# Substitutions in a minibinder against an actinomycete carrier domain

The target was a carrier domain-containing protein from Actinomycetes, and the sequence used may represent just one domain of it. Its binding site was largely helical, with hydrophobic side chains lying among acidic ones.

Target sequence: MTRSEVRTVLLDAVRELRPEFAGLRLTGNEHLGAELGLDSVARVELLVVLEEEFGIEDEVDPRIFMTPATVNALVDQIVVAEGVCR

Starting 93-residue minibinder: SNRAARVHERMIRIAHVLLASIPASEELREEFQEILDELEEEYTERFDEIMEEAEDAETPAERREIDRRLRALLREYMASLAAFFARLERRLQ

Modelled complex:
């Protein structure tokens, strides 16, 4: 999948977890915690959903759960992980 | 749902990967690995207790309460992991 396609899937998953964002324009530059309000538990839920969707496991750097990270930073990790696992 | 179980398992693996990635001496790593194993055991035991009670949840209200308890436990575990790694980082200084 392209980077843009991965971002679309990820943003849809974020909107599923935070329905209040369904009507908002999201670029991927948003911070998962500070701007999207995803605490560490919600970030793990998001990761689990994305690992299922993309068929990847343990390929994403888990530091995103302990540090500020943007949607695009996670997209970059998924694109790399999908390329390795496929 | 089974998502809670998968989230729990993934959180355990995340902590182990993070500990393995920190540039610590073998002695310090072993010390903190023991502490992490104790945290994991405690939270896994509590998780299993809640999942056992989930089997007896019959009403939507009971299922919602199980979900609240699972999320509260996972938040508590994540906070403990953050404190654990903060403590480890101070030891590296």
């Amino acid at each position: 999948m392209t980077r843009s396609e991965v971002r679309t899937v990820l943003l849809d998953a974020v909107r599923e977890l935070r329905p209040e964002f369904a009507g908002l324009r999201l670029t991927g530059n948003e911070h998962l915690g500070a701007e999207l309000g995803l605490d560490s538990v919600a970030r793990v839920e998001l990761l689990v959903v994305l690992e299922e969707e993309f068929g990847i496991e343990d390929e994403v750097d888990p530091r995103i759960f302990m540090t500020p990270a943007t949607v695009n930073a996670l997209v970059d990790q998924i694109v790399v992980a999908e390329g390795v696992c496929r | 749902s089974n998502r809670a179980a998968r989230v729990h398992e993934r959180m355990i693996r995340i902590a182990h990967v993070l500990l393995a990635s920190i540039p610590a001496s073998e002695e310090l790593r072993e010390e903190f690995q023991e502490i992490l194993d104790e945290l994991e055991e405690e939270y896994t035991e509590r998780f299993d207790e809640i999942m056992e009670e989930a089997e007896d949840a019959e009403t939507p209200a009971e299922r919602r309460e199980i979900d609240r308890r699972l999320r509260a436990l996972l938040r508590e575990y994540m906070a403990s992991l953050a404190a654990f790694f903060a403590r480890l980082e101070r030891r590296l200084q």

None of these binders was made or assayed, so every structure and outcome is a prediction.

In the starting design, binder helix 1 ran along target Val44, Val48 and Pro62, with arginines reaching target Glu51, Glu52 and Asp58. Binder helix 3 lay against target Asp39, Ser40 and Val41. Each variant was made from, and compared with, the current lead, meaning the best design up to that point.

## Around target Met66

The substitution A82H replaced a helix 3 alanine that had no consistent contact with the target. The variant ranked better and became the current lead. His82 hydrogen-bonded to target Ser40 and rested against target Met66, suggesting that its ring spanned a gap too wide for alanine.

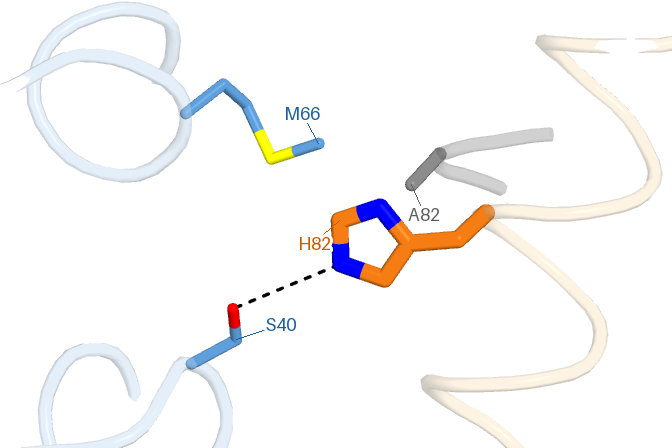
A82H beside target Ser40 and Met66, with the old side chain gray, the new one orange and target residues blue. Only one of the repeated predictions is pictured each time, with dashes for its possible hydrogen bonds; only those that persist from model to model count as bonds in the text.

L18K changed a helix 1 leucine that touched target Met66, while Y43F changed a helix 2 tyrosine outside the interface. Predicted affinity fell sharply. Lys18 still met Met66 and Phe43 found no partner, while binder Arg3 lost its salt bridge to target Glu45. A charge on a hydrophobic patch may have been costly, but the two substitutions were not separated.

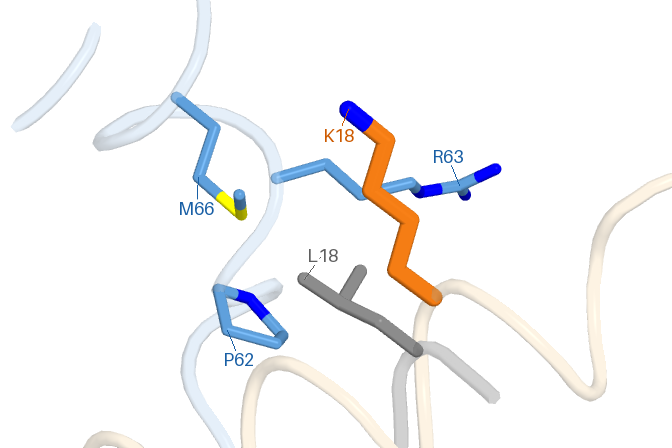
L18K with target Pro62, Arg63 and Met66.

## The arginines of helix 1

R10A truncated an arginine that lay across target Val44, Leu47 and Val48 and formed salt bridges with target Glu51 and Asp58. Computed binding went down. Ala10 only grazed the valines, and although binder Arg13 picked up Glu51, binder His82 lost its hydrogen bond. Arginine probably suited this spot because its long stem covered hydrophobic surface while its charged tip reached the acids.

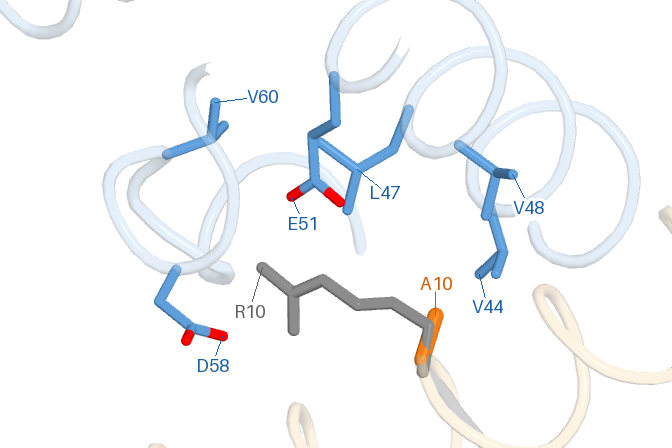
R10A among target Val44, Leu47, Val48, Glu51 and Asp58.

R3Y came together with R13K. Binder Arg3 had paired with target Glu16 and Glu45 and touched Val49, while binder Arg13 paired with target Asp58. The variant was a poorer predicted binder. Lys13 kept its salt bridge, whereas Tyr3 merely leaned on Glu45. The lost charge at position 3 seemed the likelier cause, though neither substitution was tried alone.

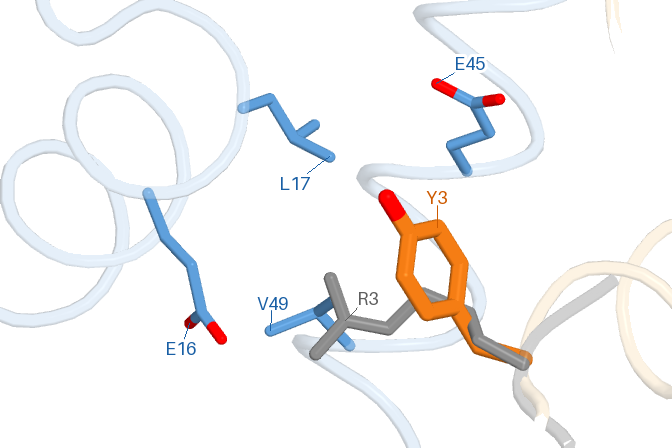
R3Y with target Glu16, Leu17, Glu45 and Val49.

## Helix 3 and its surroundings

M78I replaced the helix 3 methionine lying against target Ser40 and Val41. It was computed to be unfavorable. Ile78 kept both contacts, but the hydrogen bond from binder His82 to Ser40 disappeared. Branching next to the backbone may have disturbed how the helix sat.

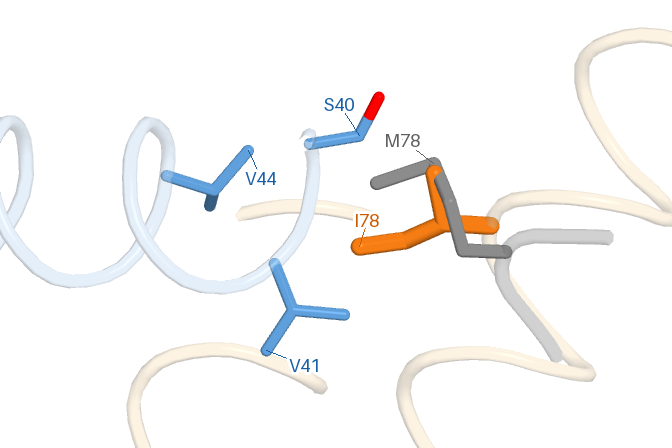
M78I beside target Ser40, Val41 and Val44.

M78L changed the same methionine, accompanied by R6Y, which removed a helix 1 arginine that touched target Val48 and paired with target Glu52. This variant ranked far worse. It could not be placed reliably on the target, so there were no contacts to interpret.

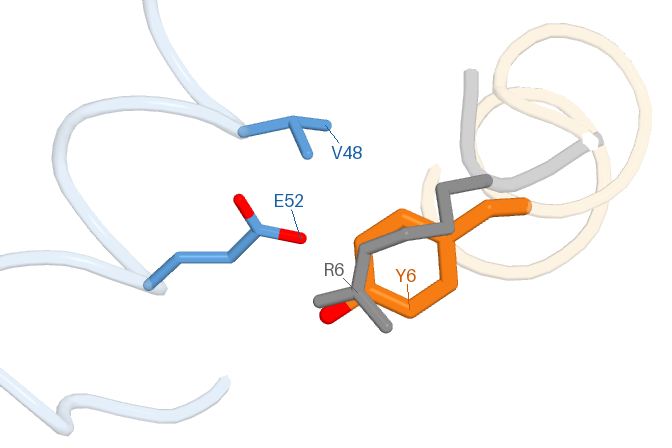
R6Y with target Val48 and Glu52.

E38R in helix 2 and Y77A in helix 3 altered residues with no lasting target contact. Predicted affinity fell. Neither new residue engaged the target, yet binder Arg3 lost its links to target Glu45 and Val49 in part, and binder Ile14 left target Val44. Direct contacts at the substituted sites offered no explanation, although the binder's own packing may have shifted.

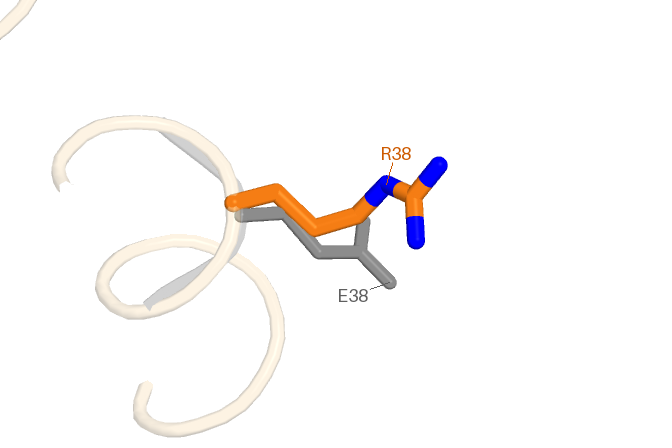
E38R, with the old binder laid onto the new pose and no target residue near enough to draw.

M78L was then made alone, again replacing the methionine on target Ser40 and Val41. Computed binding went down steeply, and no dependable arrangement of the complex emerged. Leucine was thus enough to produce a large loss without R6Y. Since leucine and isoleucine are both hydrophobic, methionine's advantage probably lay in its slender, flexible shape.

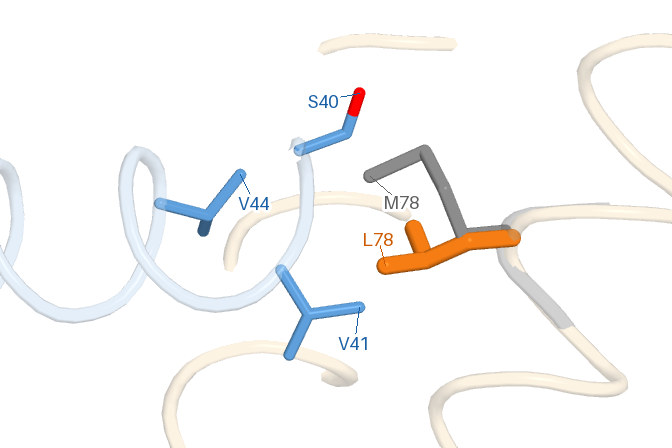
M78L laid onto the earlier design's pose, beside target Ser40, Val41 and Val44.

M78H put a ring at that position, while L74I changed a leucine that only brushed target Val41. The pair was computed to be strongly unfavorable, and the binder's placement was again uncertain. This was consistent with a need for methionine's shape, although L74I may have contributed.

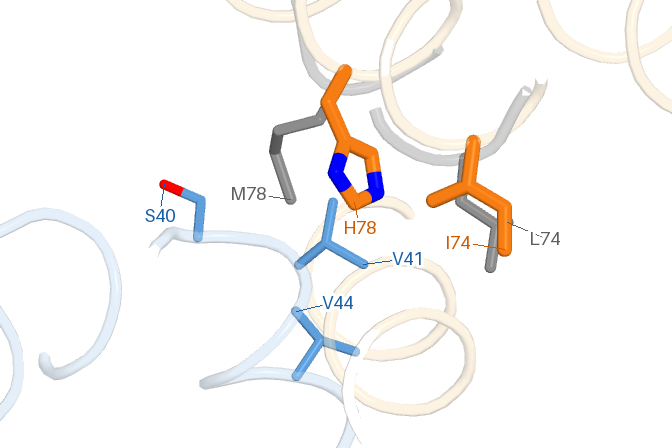
M78H and L74I laid onto the earlier design's pose, with target Ser40, Val41 and Val44.

R71F replaced a helix 3 arginine that had paired with target Glu45 in the starting design but had no regular partner in the current lead. Predicted affinity rose, and R71F was carried forward alongside A82H. Phe71 settled against target Val41 and Glu45, where its ring plausibly covered the valine and the nonpolar stem of the glutamate.

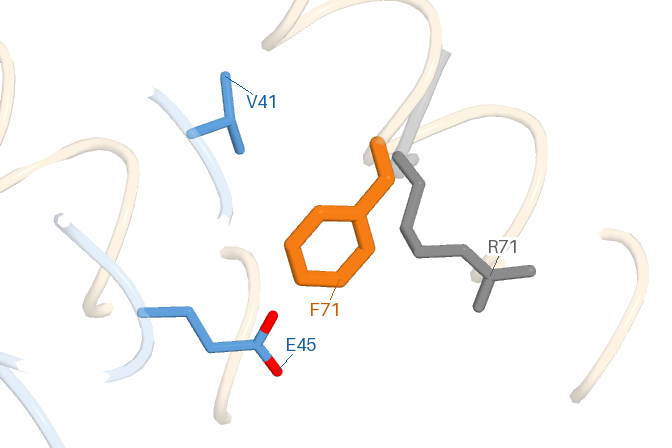
R71F with target Val41 and Glu45.

## The center of the site and its rim

R10H and H82V together changed the arginine that reached target Glu51 and Asp58 and the histidine on target Ser40 and Met66. The variant ranked worse. His10 touched target Val44 and Leu47 and hydrogen-bonded to Glu51, but formed no salt bridge, and Val82 fell out of contact. Binder Met11 and Ile14 also lost hydrophobic contacts. Shorter reach at either position could have been responsible.

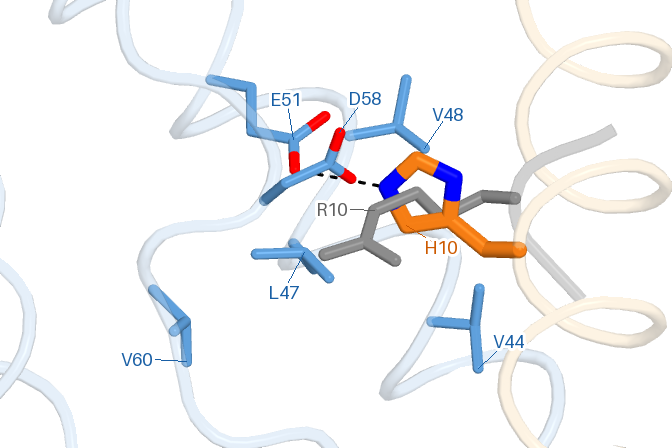
R10H among target Val44, Leu47, Val48, Glu51 and Asp58.

V17A trimmed a helix 1 valine resting on target Pro62. Computed binding was about the same, and the current lead was kept. Ala17 scarcely reached the proline, suggesting that the valine's extra bulk had added little.

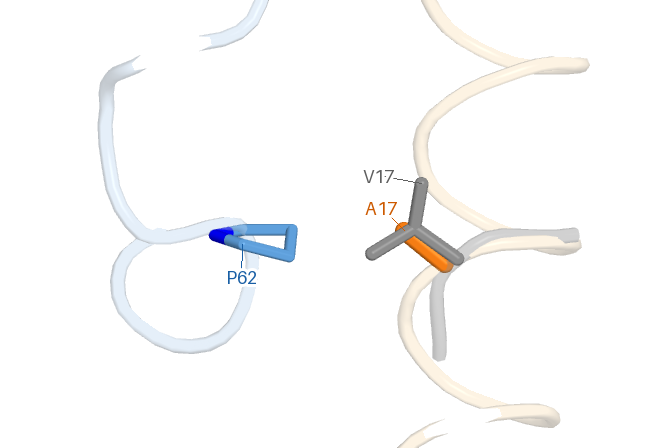
V17A beside target Pro62.

R75K exchanged a helix 3 arginine that paired with target Asp39 and lay on target Val41. Predicted affinity held roughly steady, and the substitution was not retained. Lys75 stayed on Val41 without the salt bridge, which may have been worth little because water competes for exposed charges.

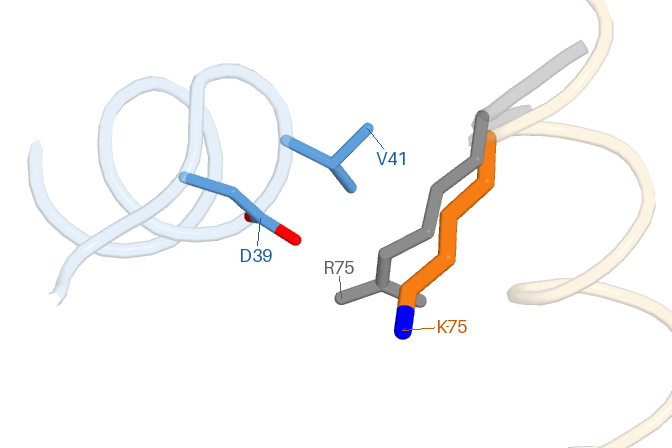
R75K with target Asp39 and Val41.

V17A, beside target Pro62, was next combined with H82F, which replaced the histidine hydrogen-bonded to target Ser40. The variant ranked about level with the current lead, which stayed in place. Ala17 had no persistent contact, while Phe82 lay against both Ser40 and target Met66. Filling this space with a ring apparently mattered more than the hydrogen bond itself.

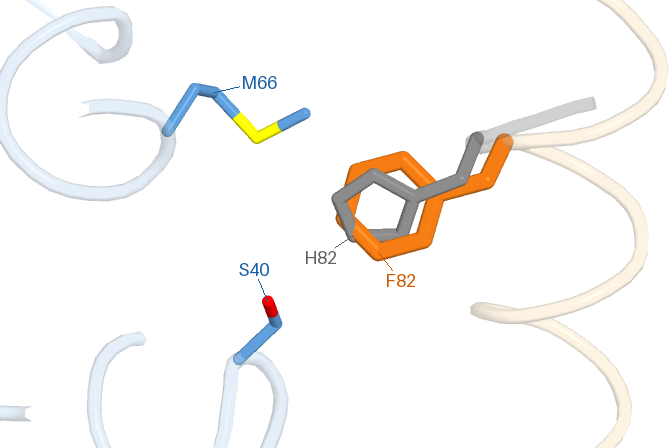
H82F beside target Ser40 and Met66.

Another variant joined V17A to I14L, at a helix 1 isoleucine touching target Val44, Pro62 and Phe65. It was a better predicted binder, and both substitutions entered the current lead. Leu14 kept those contacts and added target Leu47, Ala17 touched Pro62, and binder Phe85 reached target Met66. Because V17A alone had been neutral, the gain probably came from leucine, whose branch lies farther from the backbone and may have fitted this hydrophobic patch better.

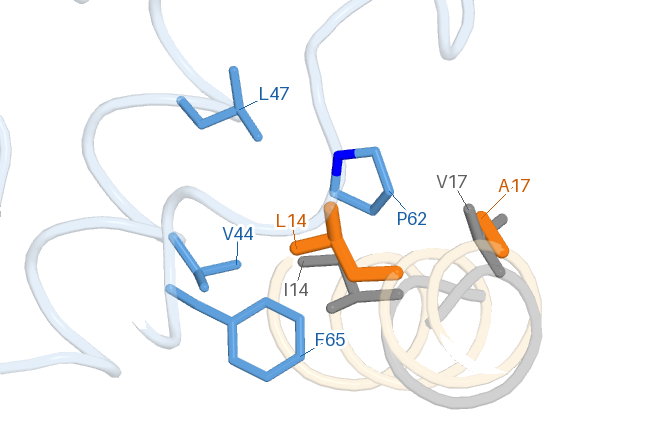
I14L and V17A with target Val44, Leu47, Pro62 and Phe65.

H82L put an aliphatic side chain in place of the histidine spanning target Ser40 and Met66. Computed binding went down. Leu82 touched only Met66, while binder Phe85 lost that methionine and binder Ala17 lost target Pro62. Hydrophobicity alone seemed insufficient here, since histidine and phenylalanine had both reached Ser40 as well.

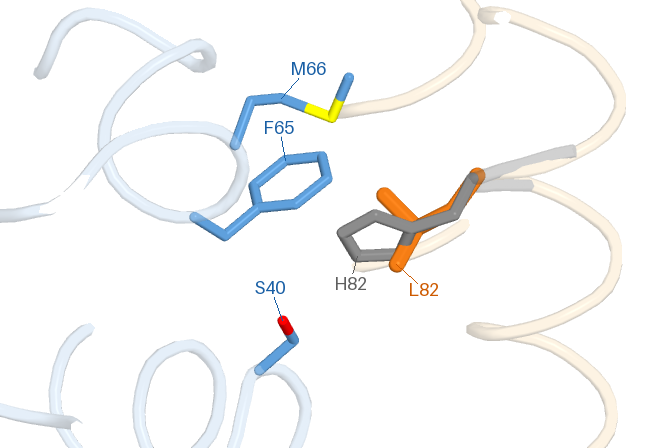
H82L with target Ser40, Phe65 and Met66.

R10Q neutralized the arginine that covered target Val44 and Val48 and paired with target Glu51 and Asp58. The substitution was computed to be unfavorable. Gln10 retained only Val48. Like alanine and histidine, it presumably lacked the combined length and charge to engage both acids.

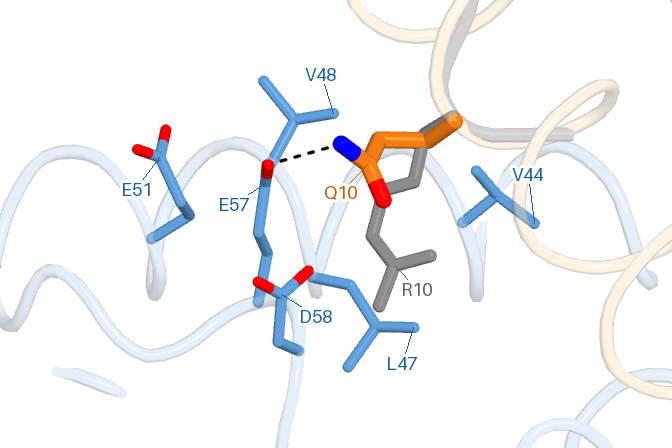
R10Q among target Val44, Val48, Glu51 and Asp58.

## The interface as a whole

The best design overall carried A82H, R71F, I14L and V17A, and it ranked far better than the starting design.

Final sequence: SNRAARVHERMIRLAHALLASIPASEELREEFQEILDELEEEYTERFDEIMEEAEDAETPAERREIDRRLFALLREYMASLHAFFARLERRLQ

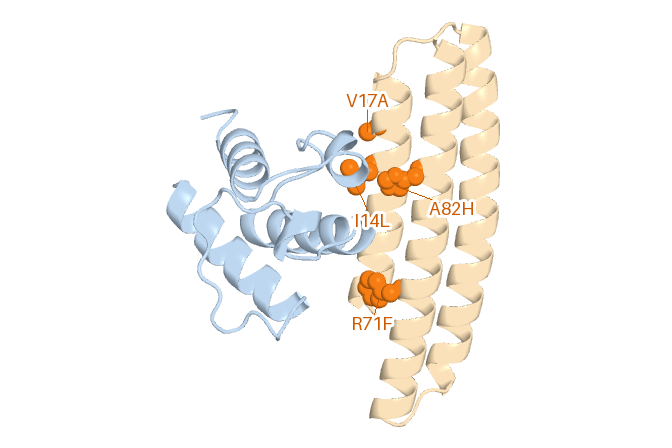
The final complex, with the target pale blue, the binder pale orange and side chains that differ from the start as orange spheres.

On binder helix 1, the predictions favored leucine at position 14, set into the patch formed by target Val44, Leu47, Pro62 and Phe65, and arginine at position 10, reaching target Glu51 and Asp58. With less certainty, they also favored keeping binder Arg3 near target Glu16 and Glu45 and a hydrophobic residue at binder position 18.

On helix 3, they favored unbranched methionine at position 78 against target Ser40 and Val41, phenylalanine at 71 over target Val41 and Glu45, and a histidine or phenylalanine ring at 82 spanning target Ser40 and Met66. Binder position 17 tolerated alanine, and position 75 tolerated lysine. The changes they argued against were branching at 78, shorter neutral residues at 10, and small or aliphatic residues at 82.